The starting design is a 67-residue minibinder whose two helices, joined by an acidic loop, lie against the thiol:disulfide interchange protein DsbD from the Telluria group. All structures and outcomes here are computed predictions, untested by experiment.

Target: MSFLSRTLVLPLVLCSLASSAGAVDDFLDPQAAFRFSARMADANTLEATWTIAEGYYMYRERFAFKADSAQLGAPHIPPGKMKFDETFNKEVEMYRHKVTIRVPVKAGGQYTLAATGQGCADKGLCYAPQTVTVQLSATGESAPRNKFGLPAAR

Starting design: QELEKKLAKYQQMMMDFIEEFFKRLLYGDDDDDDEREEEIEFRIDMMKKNYKFLKKLREKIKKKKQQ

The two are predicted to dock like this:
């Protein structure tokens, strides 16, 4: 049993990277094609970033944000590239490489952000919407305190 | 064999896309009713793109079998 614990750790890590279906099948797994991260830029603003693999793009229209235990304002999505899409028969706004979206937030503490995005490969395969959840913590902003600085239920 | 394996994977991705669409339609959160019709239309257009891709892939597989 000891050879499994000592020798397989290194080969398993290397093999799992090599056995990733995305490289073998010409299309990345969704989480590799569209990678999400978020942080608090300041006490009242979160920054959500989609990092988009080469050969992929995401649609402006498909970005969405929800939060538990926080109140979100309107997202500030930067301008994307307009391109006519023959299937949609209209111009669509899309992003490559990276897009950072700032969202106003009011939270008293820790909260859960759910972010949704959707995109396609340049070669033509489109992915289902991808929702990622992260936990964030607001700093400095707390619920308004009552007259005594304590919750009503003392 | 490699192309047929890819076709099966992409067909499954299309089936997952359709399943997620019906889950959203039948059991989805209704908080955003004013955007719901645009979302449905967008999802339909995405399914059309995937159908066109799969159709092209089937034709490519047919051509390779003739070689």
């Amino acid at each position: 049993m000891s050879f499994l614990s000592r020798t397989l750790v290194l080969p398993l890590v290397l093999c799992s990277l090599a056995s990733s279906a995305g490289a073998v099948d010409d299309f990345l797994d969704p989480q590799a094609a569209f990678r999400f991260s978020a942080r608090m830029a300041d006490a009242n603003t979160l920054e959500a970033t989609w990092t988009i693999a080469e050969g992929y793009y995401m649609y402006r229209e498909r970005f969405a944000f929800k939060a538990d235990s926080a109140q979100l304002g309107a997202p500030h999505i930067p301008p994307g590239k307009m391109k006519f899409d023959e299937t949609f028969n209209k111009e669509v706004e899309m992003y490559r490489h990276k897009v950072t979206i700032r969202v106003p937030v009011k939270a008293g503490g820790q909260y859960t952000l759910a972010a949704t995005g959707q995109g396609c490969a340049d070669k033509g395969l489109c992915y289902a919407p991808q929702t990622v959840t992260v936990q964030l913590s607001a700093t400095g902003e707390s619920a308004p305190r009552n007259k005594f600085g304590l919750p009503a239920a003392r | 064999q490699e192309l047929e394996k890819k076709l099966a994977k992409y067909q499954q991705m299309m089936m997952d896309f359709i399943e997620e669409f019906f889950k959203r339609l039948l059991y989805g959160d209704d908080d955003d009713d004013d955007e719901r019709e645009e979302e449905i239309e967008f999802r339909i257009d995405m399914m059309k793109k995937n159908y066109k891709f799969l159709k092209k892939l089937r034709e490519k597989i047919k051509k390779k079998k003739q070689q």

On the first helix, Tyr10, Met13 and Phe17 cover the target's Phe27, Leu125, Tyr127 and Ala128. On the second, Phe42 and Met46 meet the target's Tyr59 and Phe88, while Phe53 rests against its Phe27, Gly124 and Leu125. The binder's Glu39 and Lys49 form salt bridges with target Arg62 and Asp85, and its Asn50 hydrogen-bonds to the backbone of target Cys126. This design is the first template, meaning the best so far, on which each new design is built and against which it is judged.

## Design 1: position 31

Let's begin with glutamate in place of Asp31. Predicted binding is essentially unchanged. Neither acid keeps a lasting contact with the target from this loop position, and the change is not kept.

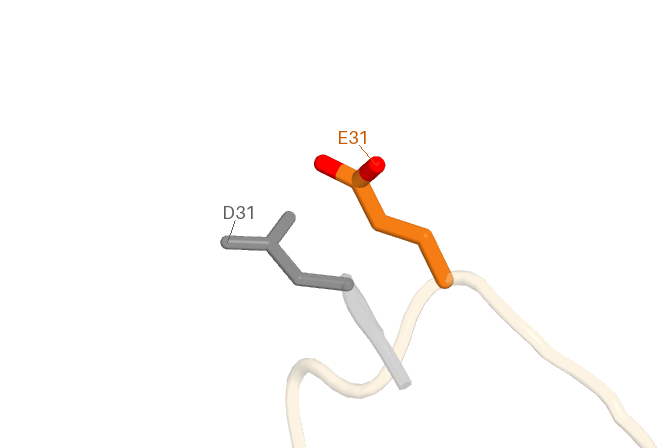
Glutamate in place of Asp31, with no target residue near enough to draw; close-ups show old side chains in gray, new ones in orange and target residues in blue. Only one of the repeated predictions is pictured each time, with dashes for its possible hydrogen bonds; the description keeps to bonds found in a majority of the models.

## Design 2: positions 48, 49 and 50

Glutamine in place of Lys48, arginine in place of Lys49 and lysine in place of Asn50 are together very harmful to predicted binding. The binder can no longer be placed reliably. The original residues engage the target's Asp85, Thr87, Phe88 and Cys126; losing Asn50's backbone hydrogen bond may matter, but no change is isolated.

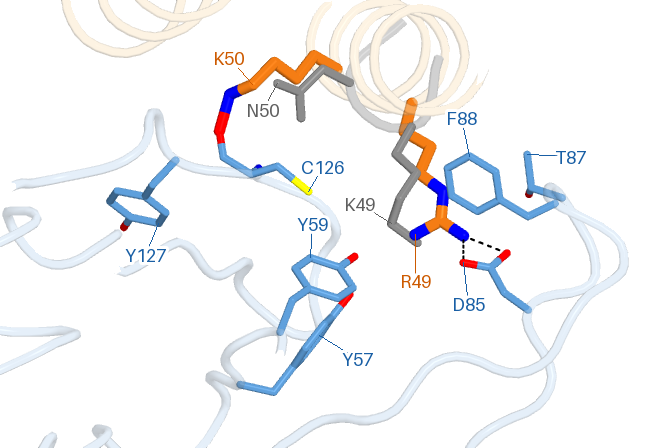
Arginine at 49 and lysine at 50, with target Asp85, Thr87, Phe88 and Cys126.

## Design 3: position 45

Here we evaluate glutamate in place of Asp45, and expected binding matches the template's. The longer acid adds target Thr87 to its contact with Phe88, while the binder's Lys52 loses its hydrogen bond to Thr87. These shifts may cancel, and the template stays.

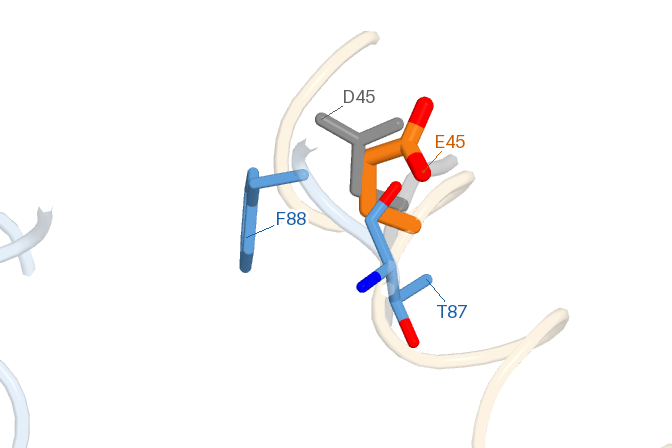
Glutamate in place of Asp45, with target Thr87 and Phe88.

## Design 4: position 10

Consider tryptophan in place of Tyr10. It makes no real difference to modelled binding. The larger ring still meets target Phe27 but gives up Leu125, so extra aromatic bulk seems to buy nothing. Tyrosine remains.

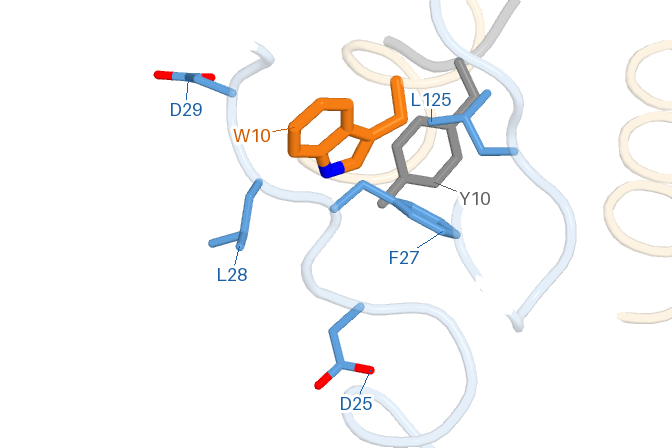
Tryptophan in place of Tyr10, with target Phe27 and Leu125.

## Design 5: position 42

For predicted binding, tyrosine in place of Phe42 is harmful. Phenylalanine sits among the target's Tyr59, Glu61, Arg62 and Phe88, whereas the tyrosine design has no dependable pose. The added hydroxyl may crowd this site or lack a hydrogen-bonding partner.

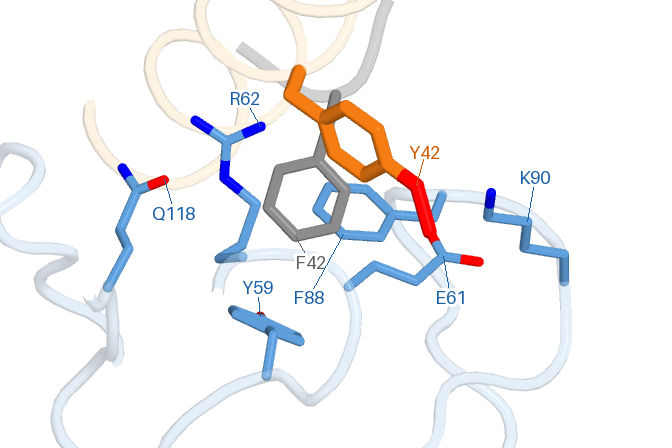
Tyrosine in place of Phe42, with target Tyr59, Glu61, Arg62 and Phe88.

## Design 6: position 46

Under evaluation is phenylalanine in place of Met46, and the result is a tighter predicted binder. The ring keeps methionine's contacts with target Tyr59, Phe88, Gln118, Cys120 and Cys126, and also reaches Arg62. A broad, rigid side chain probably fills this aromatic and sulfur-rich site better, although the binder's Phe42 loses touch with Tyr59. This design becomes the template.

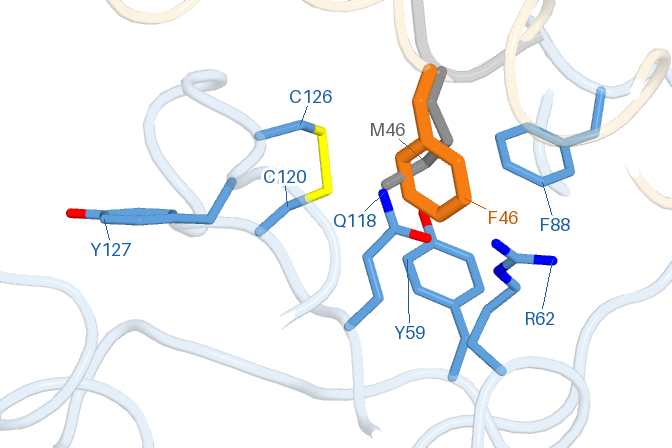
Phenylalanine in place of Met46, with target Tyr59, Arg62, Phe88, Cys120 and Cys126.

## Design 7: position 53

Let's turn to leucine in place of Phe53. It badly hurts predicted binding, leaving the binder's placement uncertain. Phenylalanine spans the target's Phe27, Gly124 and Leu125. Leucine is also hydrophobic, but probably lacks the reach and flat face to cover that patch.

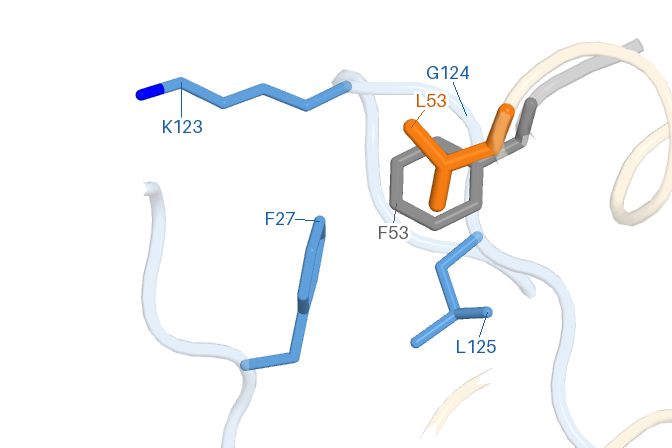
Leucine in place of Phe53, overlaid on the earlier pose with target Phe27, Gly124 and Leu125.

## Design 8: positions 17, 35 and 49

Leucine in place of Phe17, glutamine in place of Glu35 and arginine in place of Lys49 together harm modelled binding. Leucine still touches target Ala128, and position 35 stays clear of the target. Arginine keeps the Asp85 salt bridge and adds hydrogen bonds to target Tyr57 and Tyr59, but leaves Phe88. The binder's Lys52 also loses its bond to target Thr87. New hydrogen bonds need not mean a better design.

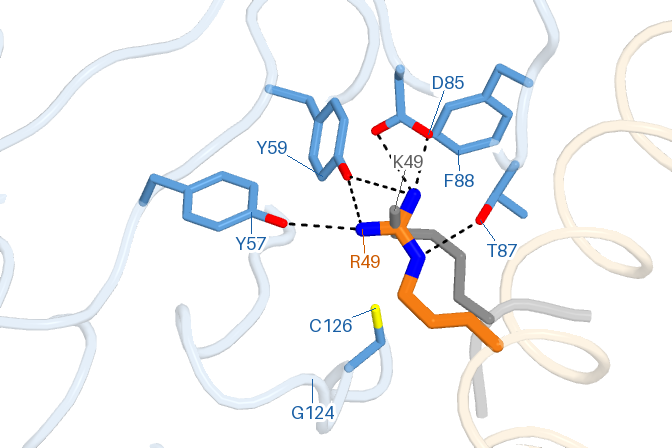
Arginine in place of Lys49, with target Tyr57, Tyr59, Asp85 and Phe88.

## Design 9: positions 20, 49 and 53

This design tests serine in place of Glu20, arginine in place of Lys49 and leucine in place of Phe53, and is predicted to bind far more loosely than the template. No trustworthy pose emerges. Glu20 has no lasting target contact in this template, and leucine at 53, already damaging alone, could account for the loss.

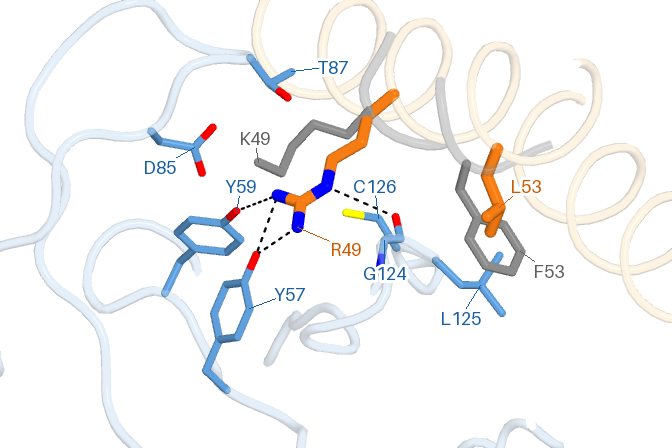
Arginine at 49 and leucine at 53, with target Asp85, Gly124, Leu125 and Cys126.

## Design 10: positions 10, 17 and 39

Now take methionine in place of Tyr10, leucine in place of Phe17 and aspartate in place of Glu39. Together they help predicted binding. Methionine retains target Phe27 and Leu125, though it cannot make tyrosine's hydrogen bond to the Asp25 backbone. Leucine keeps target Ala128, and aspartate keeps the Arg62 salt bridge.

Elsewhere, the binder's Glu20, Phe42 and Phe53 gain target Pro129, Lys90 and Lys123, respectively. Smaller side chains may let the helices settle more closely, but no single change can claim the credit. All three enter the template.

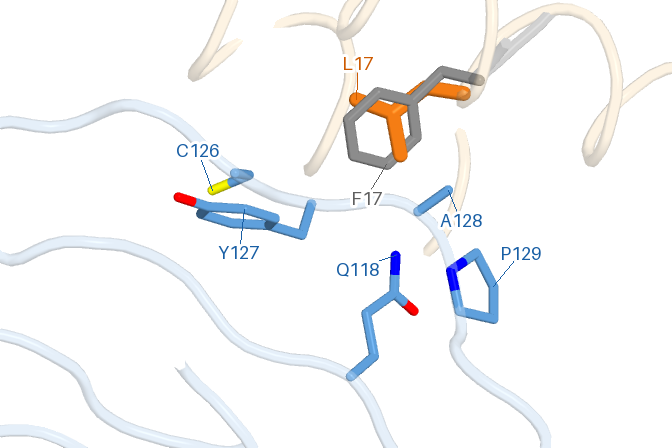
Leucine in place of Phe17, with target Tyr127, Ala128 and Pro129.

## Design 11: positions 16, 42 and 49

For expected binding, histidine in place of Asp16, proline in place of Phe42 and methionine in place of Lys49 are severely harmful as a set. The pose becomes unreliable. Asp16 only grazes target Ala128, so the likelier causes are proline, which removes an interface ring and disrupts helices, and methionine, which cannot pair with target Asp85.

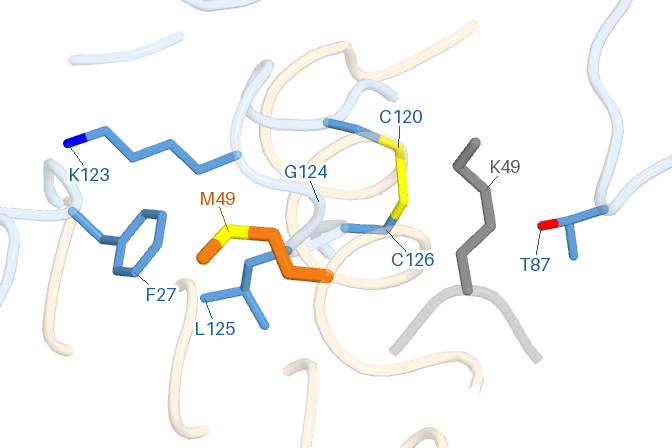
Methionine in place of Lys49, overlaid on the earlier pose with target Thr87, Gly124 and Cys126.

## Design 12: position 2

With lysine in place of Glu2, the design is predicted to bind about as tightly as the template. Glutamate touches target Ala23, while lysine finds no consistent partner. That peripheral contact appears dispensable, and the template stays.

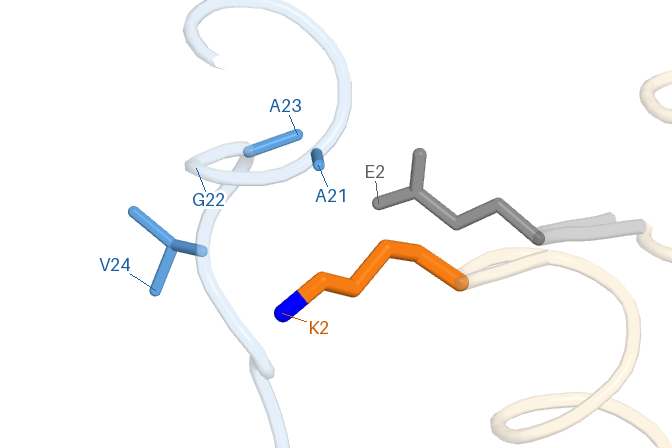
Lysine in place of Glu2, with target Ala21, Ala23 and Val24.

## Design 13: positions 43, 49 and 52

Let's look at phenylalanine in place of Arg43, methionine in place of Lys49 and arginine in place of Lys52. The combination hurts predicted binding. Phenylalanine removes a positive charge near target Arg62 and meets Pro129, though the binder's Arg24 now approaches Arg62. Arginine at 52 preserves the hydrogen bond to target Thr87. Methionine keeps target Cys126 but loses Thr87, Phe88 and the Asp85 salt bridge, plausibly the main cost.

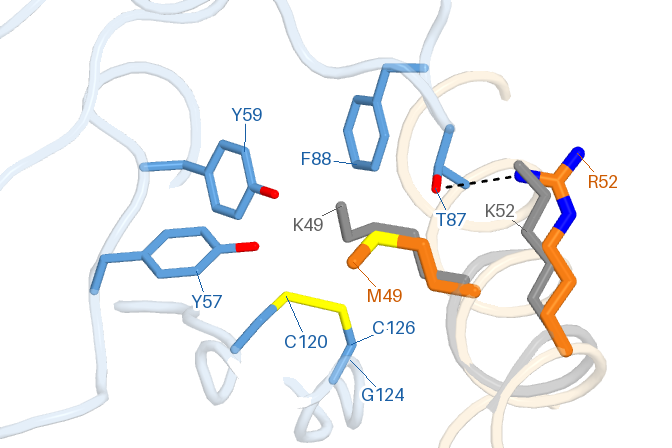
Methionine at 49 and arginine at 52, with target Thr87, Phe88 and Cys126.

## Design 14: position 49

For modelled binding, proline in place of Lys49 is very harmful. No convincing pose remains. Proline cannot form the salt bridge to target Asp85 and probably distorts the helix in the middle of the interface.

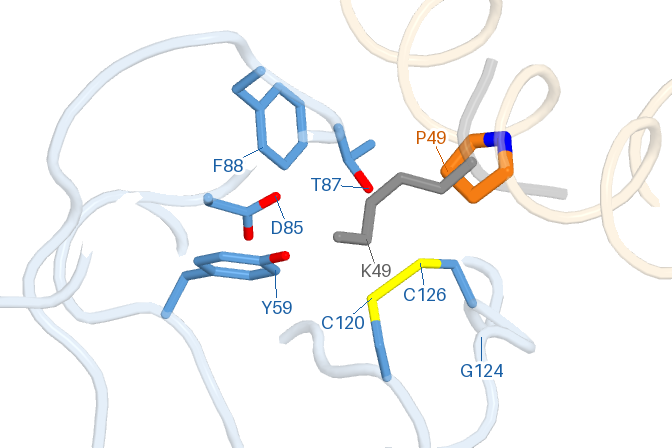
Proline in place of Lys49, with target Asp85, Thr87, Phe88 and Cys126.

## Design 15: position 20

The change evaluated is phenylalanine in place of Glu20, giving a much looser predicted binder whose position is uncertain. Glutamate lies against target Pro129. A ring may be too bulky here, but that modest contact does not explain so large a loss.

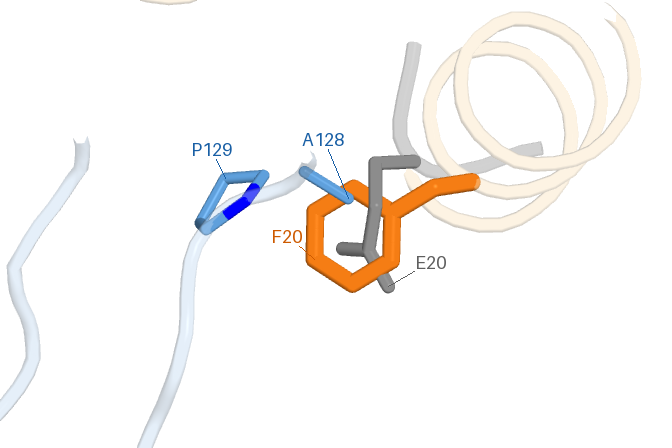
Phenylalanine in place of Glu20, with target Ala128 and Pro129.

## Design 16: positions 13, 37 and 45

Consider valine in place of Met13, alanine in place of Glu37 and glycine in place of Asp45. Together they greatly help predicted binding. Valine keeps target Leu125 and Tyr127, position 37 remains out of contact, and glycine only brushes target Thr87 and Phe88, where aspartate leaned against Phe88.

The binder's Lys52 loses its bond to target Thr87, but its Met14 gains target Leu125, its Leu3 meets Val24, and its Lys6 hydrogen-bonds to the Val24 backbone. Less bulk may allow closer seating, though the individual contributions are unknown. This design becomes the template.

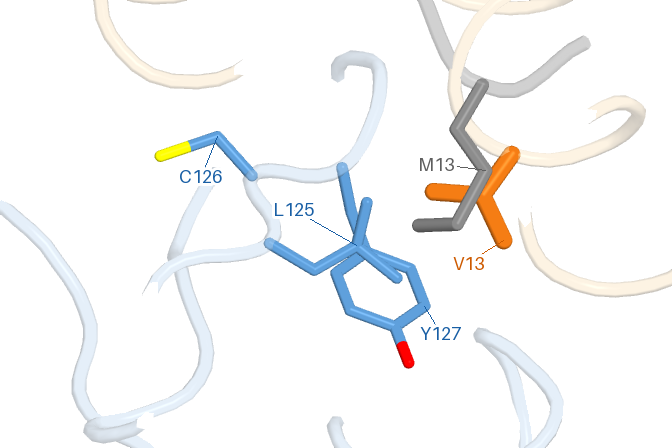
Valine in place of Met13, with target Leu125, Cys126 and Tyr127.

## Design 17: positions 35, 47 and 49

Glutamine in place of Glu35, isoleucine in place of Met47 and arginine in place of Lys49 are jointly harmful to predicted binding. Positions 35 and 47 stay off the target. Arginine retains the Asp85 salt bridge and hydrogen-bonds to target Tyr59 and Thr87, but again leaves Phe88, while the binder's Leu3 and Lys6 release target Val24. Arginine is a reasonable suspect, though it is never tested alone.

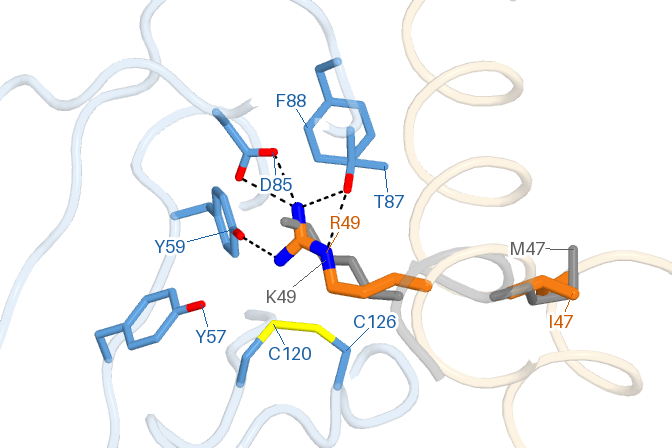
Isoleucine at 47 and arginine at 49, with target Tyr59, Asp85, Thr87 and Phe88.

## What this target wants

The best overall is design 16, which has a confidently modelled interface and is predicted to bind far better than the start. It carries Met10, Val13, Leu17, Ala37, Asp39, Gly45 and Phe46.

Final design: QELEKKLAKMQQVMMDLIEEFFKRLLYGDDDDDDERAEDIEFRIGFMKKNYKFLKKLREKIKKKKQQ

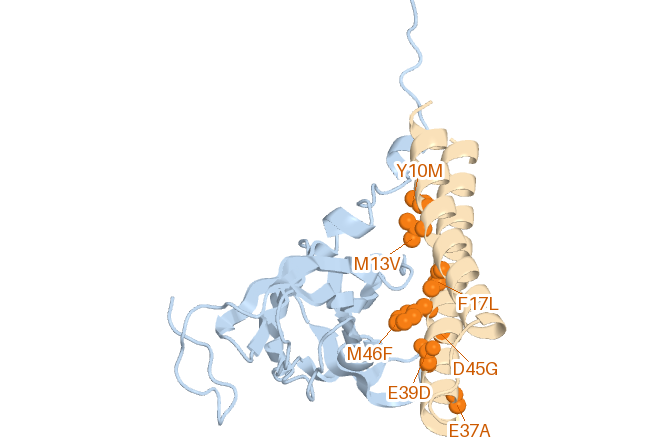
The final complex, with the target pale blue, the binder pale orange and side chains that differ from the start as orange spheres.

The predictions favor phenylalanine at binder positions 42 and 46, around target Arg62 and Phe88, and at 53, over target Phe27 and Leu125. Single changes support each choice. They also favor lysine at 49, pairing with target Asp85 while lying along Phe88. An acid at 39 facing target Arg62 and asparagine at 50 bonding to the Cys126 backbone persist in every template, though neither is tested alone.

Along the first helix, the predictions favor moderately sized hydrophobic residues at 10, 13 and 17, facing target Phe27, Leu125 and Ala128. That evidence comes from grouped changes, as does the case for glycine at 45.

They argue against tyrosine at 42, leucine at 53, phenylalanine at 20 and proline within the binding helix. Every design that replaces Lys49 is also predicted to bind worse, even when its positive charge is kept.